The target is an HMA domain-containing protein from Mycoplasmatota, or possibly one domain of it. The binding site spans helices and adjoining loops, where hydrophobic side chains sit among lysines and glutamates.

Target sequence: MTTTRRFSVPIKCASCNVTFEKLFSKYEDLQWFANVSEKILKIVADEEKYSDEFIEELLKSVGYVAERID

The binder is a 123-residue nanobody that reaches this site with its three CDR loops. Residues are numbered sequentially along each chain, not by an antibody scheme.

Starting nanobody: QVKLEESGGGSVQAGGSLRLSCAASGHLGENIVMGWFRQVPGKEREGVARILTSVDLPWYADSVRDRFTISQDNAKNTVYLQMNSLKLEDTAIYYCTLVEFDPRPGGRRLEVWGQGTQVTVSS

The two are predicted to dock like this:
């Protein structure tokens, strides 16, 4: 079942969208939306396919320490 | 089961260059991060550089950004760290690392460390 999850991420404007596109592009059933001013990354995906830990590990691999906030 | 073969390292004068290599063997999954940590004796290990191999996406610690470059050869499951403009403070034991992680809840996470290689930078 697809759900919406919100992660607190230390996002910077110009470089973060390119990074997120590279990071998530191969997961066709995962959508992402970044809010730079609020420092929130929204993930729309199936939690049984893409766990919180997996999303956090991907973000960590490129230097973002993320925490789920909802 | 997964093994890391490290090579490179040694001694160099400040301003010089060295190249480290790390080859992974064994059964590897899709989501692999390979890279290096370093440790000065008596201090904690710190991340230096790593690469998410499936999408060729690197990360660098601020202290080495623009001086070090990580790259990979996917056919050989090997990563390379080109270290340029070396400074005295880069002297440390460098450990190759591999992390593999599964997307599903409760999925297996694998973390492997190499034996370490000494890098010594002198004036």
């Amino acid at each position: 079942m697809t759900t919406t999850r919100r992660f607190s991420v230390p996002i910077k404007c110009a470089s973060c969208n390119v990074t997120f596109e590279k990071l998530f592009s191969k997961y066709e059933d995962l959508q992402w939306f970044a809010n730079v001013s609020e420092k929130i990354l929204k993930i729309v995906a199936d939690e049984e396919k893409y766990s919180d830990e997996f999303i956090e590990e991907l973000l960590k691999s490129v230097g973002y320490v993320a925490e789920r906030i909802d | 089961q997964v093994k890391l073969e490290e090579s490179g390292g040694g001694s160099v004068q400040a301003g010089g260059s060295l190249r480290l290599s790390c080859a992974a063997s064994g059964h590897l999954g899709e989501n692999i991060v390979m890279g290096w940590f370093r440790q000065v004796p008596g201090k904690e290990r710190e991340g230096v550089a790593r690469i998410l191999t499936s999408v060729d996406l690197p990360w660098y610690a601020d202290s080495v950004r623009d001086r070090f470059t990580i790259s990979q050869d996917n056919a050989k499951n090997t990563v390379y760290l080109q270290m340029n403009s070396l400074k005295l403070e880069d002297t440390a034991i460098y450990y190759c690392t591999l992390v593999e992680f599964d997307p599903r809840p409760g999925g297996r996470r694998l973390e492997v460390w190499g034996q370490g290689t000494q890098v010594t930078v002198s004036s």

All structures and effects here are model predictions, and none has been tested experimentally. Each mutant is built on the reference, the best design so far, and compared with it. Mutations are always in the binder.

Asn31 to His changes a CDR1 residue that hydrogen-bonds to target Tyr27 and packs on target Phe54. The predicted verdict is stabilizing for binding, and this mutant becomes the reference. His31 keeps both interactions, while binder Glu30 gains a salt bridge to target Lys26. An imidazole ring may suit these aromatic neighbors better than an amide, though the new salt bridge could also contribute.

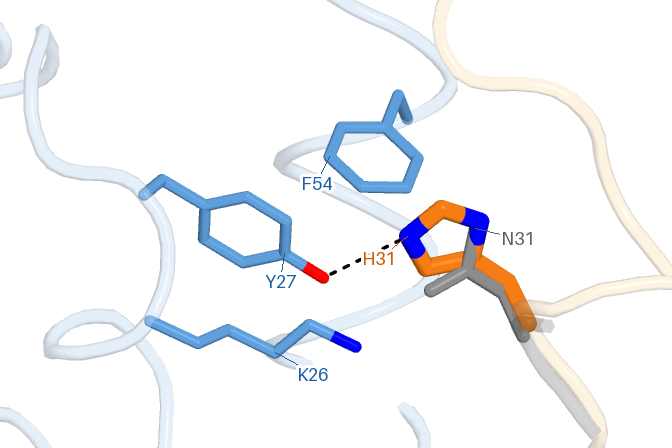
Asn31 to His beside target Lys26, Tyr27 and Phe54, with the old side chain gray, the new one orange and target residues blue. In every panel, a dashed line is a polar contact in that particular model; the text counts only contacts that most of the models share.

Arg50 to Tyr replaces a CDR2 residue that hydrogen-bonds to the backbone of target Lys60 and Ser61 and packs on Ser61. The computed effect on binding is unfavorable, so Arg50 stays. The tyrosine only grazes Ser61, and binder Leu52 loses its packing on target Leu58. Arginine's long reach and multiple hydrogen-bond donors probably serve this stretch of backbone in a way one hydroxyl cannot.

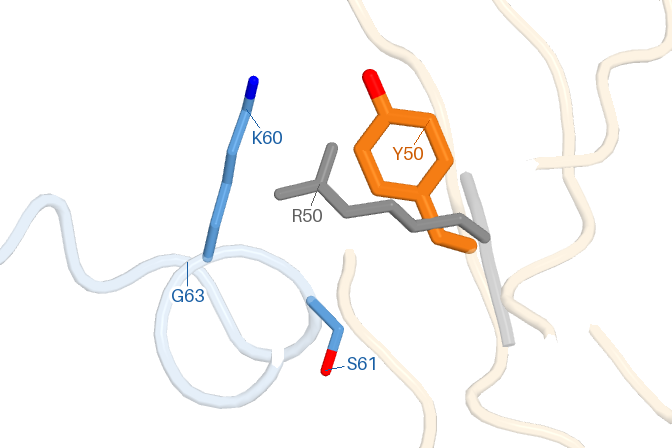
Arg50 to Tyr with target Lys60, Ser61 and Gly63.

Pro105 to Leu alters a CDR3 residue resting on target Glu48 and Ser51. It yields a far looser predicted binder and is dropped. The mutant has no reliable bound pose, so there are no new contacts to read. Proline restricts the backbone, and the loop may depend on that restraint.

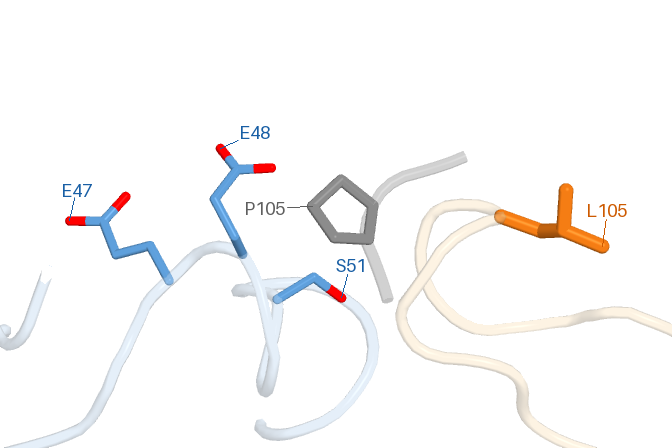
Pro105 to Leu, laid onto the reference pose, with target Glu47, Glu48 and Ser51.

Leu57 to Val shortens a CDR2 side chain that packs on target Lys22, Leu23 and Val62. This pushes predicted binding downward, and leucine is kept. Valine still meets Lys22 and Val62 but no longer Leu23, which suggests it is too short to fill this hydrophobic patch.

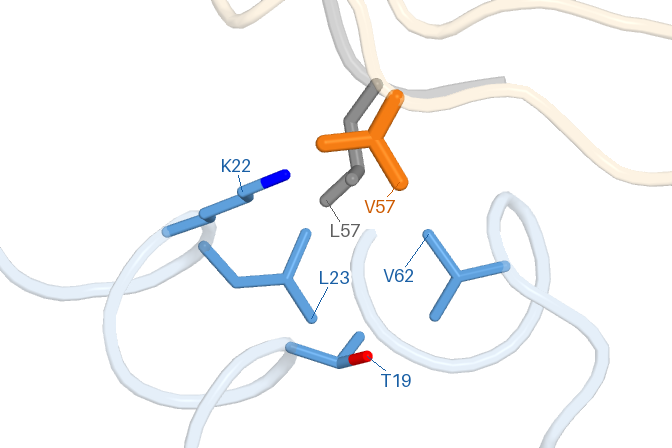
Leu57 to Val with target Thr19, Lys22, Leu23 and Val62.

Leu52 to Gln puts an amide where CDR2 packs on target Leu58. The change is computed to be strongly destabilizing for binding and is discarded. Gln52 makes only glancing contact with target Leu23, Leu58 and Ser61. The likely cost is a polar group in largely nonpolar surroundings, with no hydrogen bond to the target to repay the water it sheds.

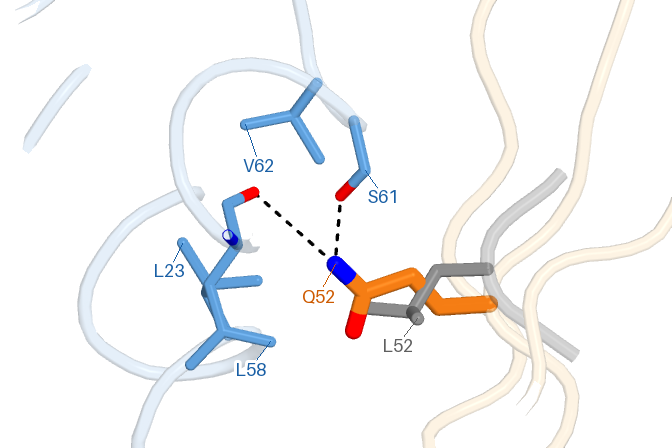
Leu52 to Gln with target Leu23, Leu58, Ser61 and Val62.

Arg109 to Gly removes a CDR3 side chain that forms a salt bridge with target Glu57 while lying near the like charge of target Lys60. Its predicted effect on binding is highly unfavorable, so the arginine remains. No convincing complex emerges. The salt bridge may be worth more than any repulsion from Lys60, but glycine also loosens the backbone, and this mutant cannot separate the two effects.

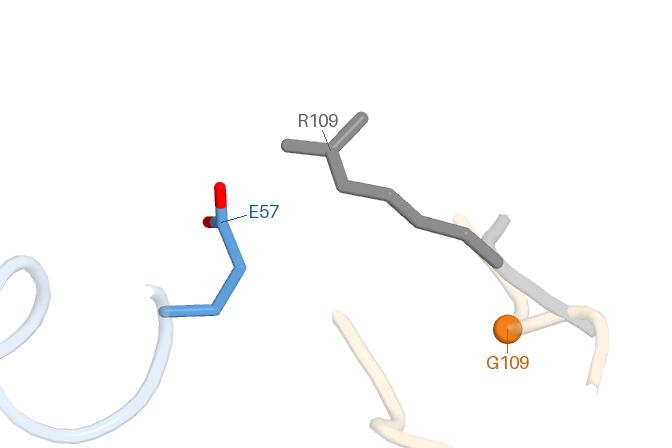
Arg109 to Gly with target Glu57.

Ser54 to Leu enlarges a CDR2 residue that just brushes target Lys26. The result is a tighter predicted binder, which becomes the reference and carries His31 forward. Leu54 packs on Lys26, and so now does binder Val55, while the salt bridge from binder Glu30 to that lysine disappears. Lysine has a long hydrocarbon stem beneath its charge, and covering it plausibly gains more than the lost ion pair provided.

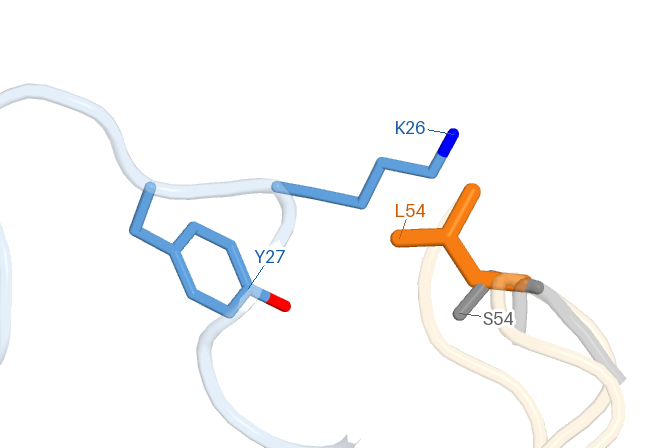
Ser54 to Leu with target Lys26 and Tyr27.

Leu57 to Glu introduces a charge where the binder packs on target Lys22, Leu23 and Val62. Modelled binding goes down, and the reference is unchanged. The glutamate forms a salt bridge with Lys22 and still packs on it and on Val62, but it loses Leu23, as valine does. The ion pair apparently does not make up for poorer hydrophobic packing.

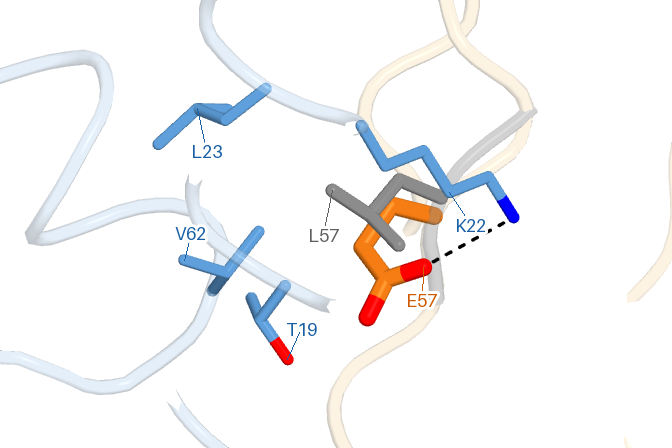
Leu57 to Glu with target Thr19, Lys22, Leu23 and Val62.

Pro105 to Ala puts a small side chain in place of the ring that lies on target Glu48 and Ser51. The predicted verdict is severely destabilizing for binding, and proline stays. Ala105 hardly reaches Ser51, and binder Arg108 replaces Arg109 as the partner of target Glu57 and neighbor of Lys60. That swap suggests CDR3 rearranges. With both alanine and leucine faring badly, side-chain size alone is an unlikely explanation.

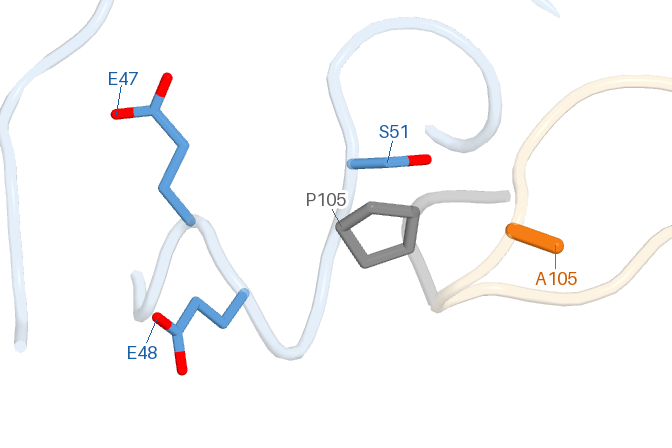
Pro105 to Ala with target Glu47, Glu48 and Ser51.

Pro103 to Leu changes a CDR3 residue that packs on target Phe54 and uses its backbone to hydrogen-bond with target Ser51, including that residue's own backbone. The computed effect on binding is very unfavorable, and the mutant is set aside. Leu103 still packs on Phe54, but the hydrogen bonds are gone, and binder Pro105 lifts off target Glu48 and Ser51. The branched side chain may hold this part of the loop away from the target.

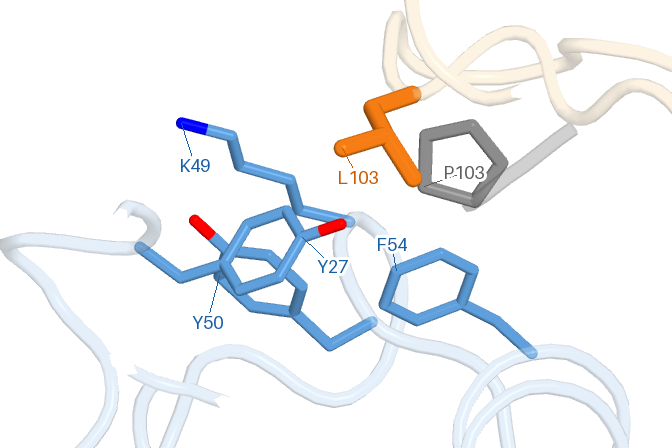
Pro103 to Leu with target Tyr27, Lys49, Tyr50 and Phe54.

Leu57 to Phe brings an aromatic ring to the binder's contact with target Lys22, Leu23 and Val62. It gives a much looser predicted binder, so leucine is retained. The ring reaches target Thr19 and keeps Lys22 and Val62, yet it too misses Leu23. A broad, flat side chain probably cannot settle where leucine does.

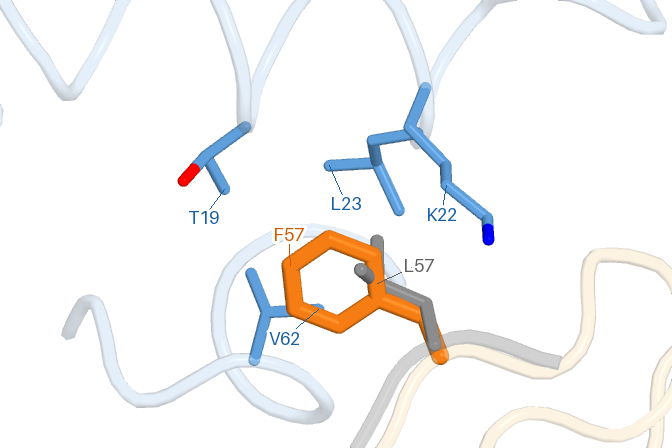
Leu57 to Phe with target Thr19, Lys22, Leu23 and Val62.

Trp59 to Ser replaces the CDR2 indole that lies over target Val62 and Gly63. Predicted binding falls, and Trp59 stays. Serine keeps contact with Val62 but not Gly63. Because glycine has no side chain, it leaves backbone open for a broad ring to lie on, and serine is presumably too small to cover it.

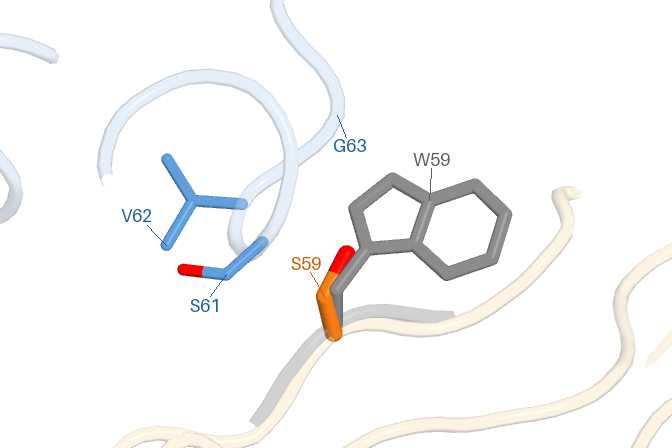
Trp59 to Ser with target Ser61, Val62 and Gly63.

Pro103 to Met places an unbranched chain where CDR3 packs on target Phe54 and hydrogen-bonds to target Ser51. The change is computed to be roughly neutral for binding, so the reference keeps proline. Met103 preserves the backbone hydrogen bonds and Phe54 packing and adds contact with target Tyr50, while binder His31 loses the packing it has on target Tyr27 in the reference. The gain and loss may cancel. Set beside the leucine mutant, this suggests that keeping the backbone on Ser51 matters more here than proline itself.

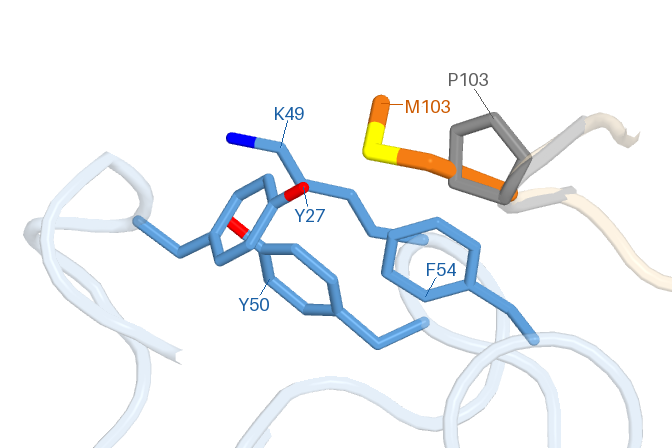
Pro103 to Met with target Tyr27, Lys49, Tyr50 and Phe54.

Leu57 to Trp puts the largest side chain at the binder position facing target Lys22, Leu23 and Val62. The modelled effect on binding is sharply unfavorable, and the mutation is not kept. The mutant finds no dependable pose. Together with phenylalanine, it suggests that this spot tolerates aromatic bulk even less than a shorter or charged side chain.

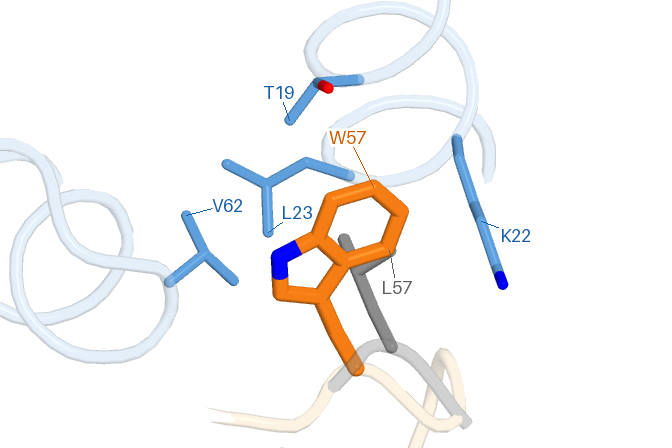
Leu57 to Trp with target Thr19, Lys22, Leu23 and Val62.

His31 to Asp changes the CDR1 residue that now hydrogen-bonds to target Tyr27 and packs on both Tyr27 and Phe54. This yields a far weaker predicted binder, and His31 remains. The bound arrangement is too uncertain to assign contacts. Aspartate is nearly the same shape as the original asparagine, so the likely problem is its negative charge, which is costly to bury against aromatic rings.

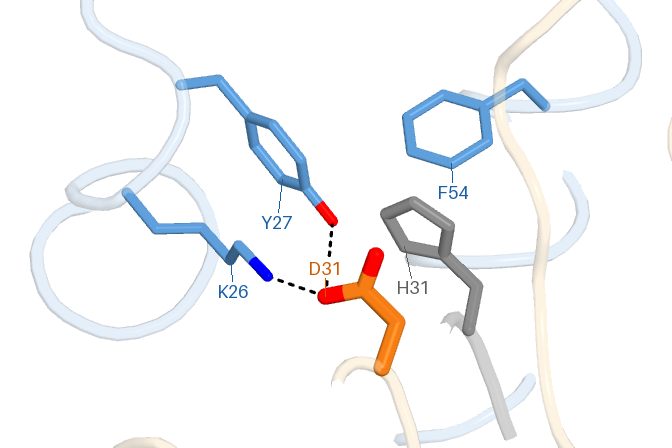
His31 to Asp with target Lys26, Tyr27 and Phe54.

Val99 to Met lengthens a CDR3 residue that has only marginal contact with target Glu57. It pushes predicted binding steeply downward and is dropped. Met99 has no consistent contact with the target, binder Phe101 loses target Leu58, and binder Arg109 is no longer near target Lys60. The residue's own contacts do not explain so large a loss. Valine may instead support the loop shape that positions Phe101.

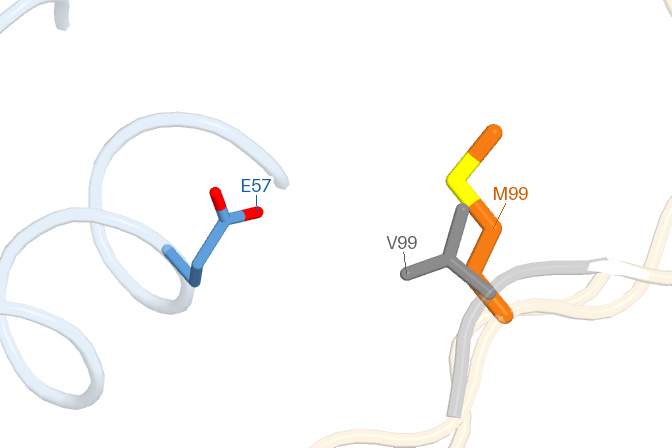
Val99 to Met with target Glu57.

Phe101 to His swaps the CDR3 ring that packs on target Phe54, Glu57 and Leu58 for a smaller, polar one. The predicted verdict is strongly destabilizing for binding, so phenylalanine stays. No trustworthy pose is obtained. Histidine suits position 31, where it has a hydrogen-bond partner, but this position probably needs a fully nonpolar surface.

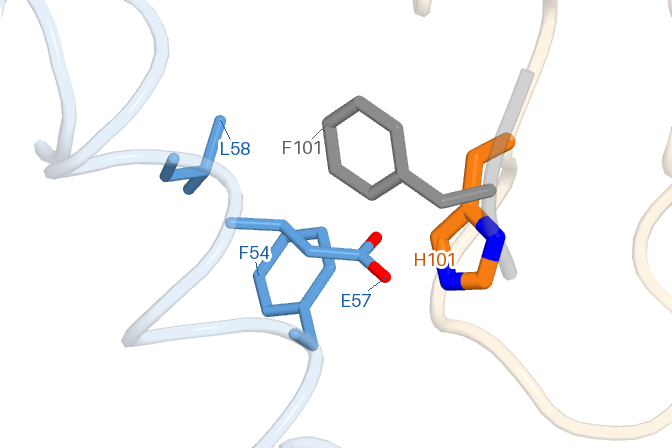
Phe101 to His with target Phe54, Glu57 and Leu58.

Pro105 to Lys sets a positive charge where CDR3 rests on target Glu48 and Ser51. Its computed effect on binding is markedly unfavorable, and proline is kept. Lys105 forms no salt bridge with Glu48 and only skims Ser51. As in the alanine mutant, binder Arg108 takes over from Arg109 beside target Glu57 and Lys60. Leucine, alanine and lysine differ widely yet all fare badly, which points to proline's ring as the feature that shapes the loop.

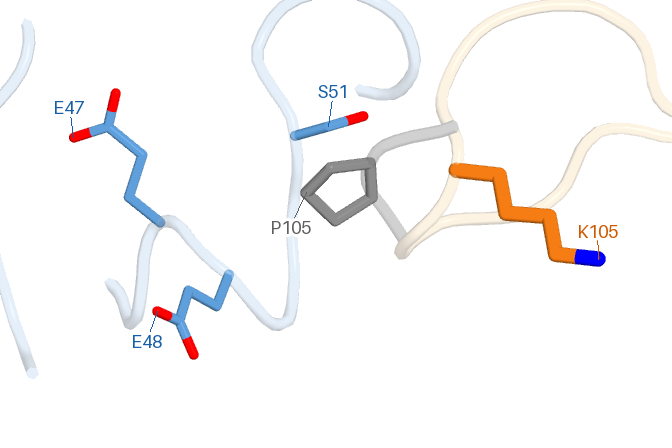
Pro105 to Lys with target Glu47, Glu48 and Ser51.

Phe101 to Leu puts an aliphatic side chain at the binder's contact with target Phe54, Glu57 and Leu58. The result is a looser predicted binder, and the reference stands. Leu101 retains Phe54 and Glu57 but misses Leu58, and binder Arg109 is no longer close to target Lys60. The penalty is milder than with histidine, suggesting that hydrophobicity does much of the work and the phenyl ring's reach adds the rest.

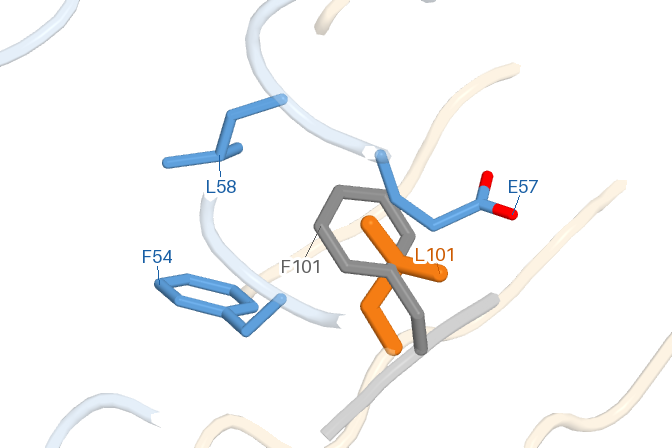
Phe101 to Leu with target Phe54, Glu57 and Leu58.

The best design overall combines Asn31 to His with Ser54 to Leu. It is predicted to bind far better than the starting nanobody, and its interface is modelled with confidence.

Final nanobody: QVKLEESGGGSVQAGGSLRLSCAASGHLGEHIVMGWFRQVPGKEREGVARILTLVDLPWYADSVRDRFTISQDNAKNTVYLQMNSLKLEDTAIYYCTLVEFDPRPGGRRLEVWGQGTQVTVSS

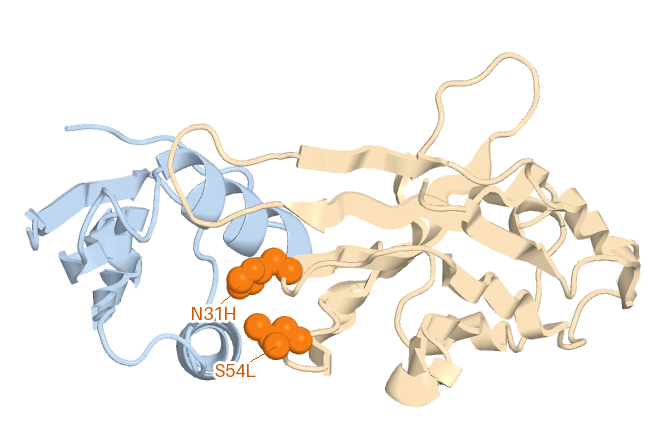
The final complex, with the target pale blue, the binder pale orange and the side chains that differ from the start shown as orange spheres.

The predictions favor a binder that covers this target's hydrophobic surface with closely fitted side chains. In CDR2, that means Leu52 on target Leu58, Leu57 on target Lys22, Leu23 and Val62, the broad ring of Trp59 over target Val62 and Gly63, and Leu54 with Val55 along target Lys26. In CDR3, it means a large nonpolar ring, Phe101, across target Phe54, Glu57 and Leu58.

The favored polar contacts come from binder His31, a ring that hydrogen-bonds to target Tyr27, from Arg50 reaching the backbone of target Lys60 and Ser61, and from Arg109 pairing with target Glu57. CDR3 also appears to need its shape preserved, with a compact valine at 99, proline at 105, and a residue at 103, proline or methionine, that leaves the backbone bonded to target Ser51.

The models disfavor polar replacements at binder positions 52, 59 and 101, a negative charge at 31, leucine at 103, and shorter or especially aromatic side chains at 57. They also give no reward for trading a well-packed residue for a charge that complements a nearby one on the target, whether glutamate at 57 or lysine at 105.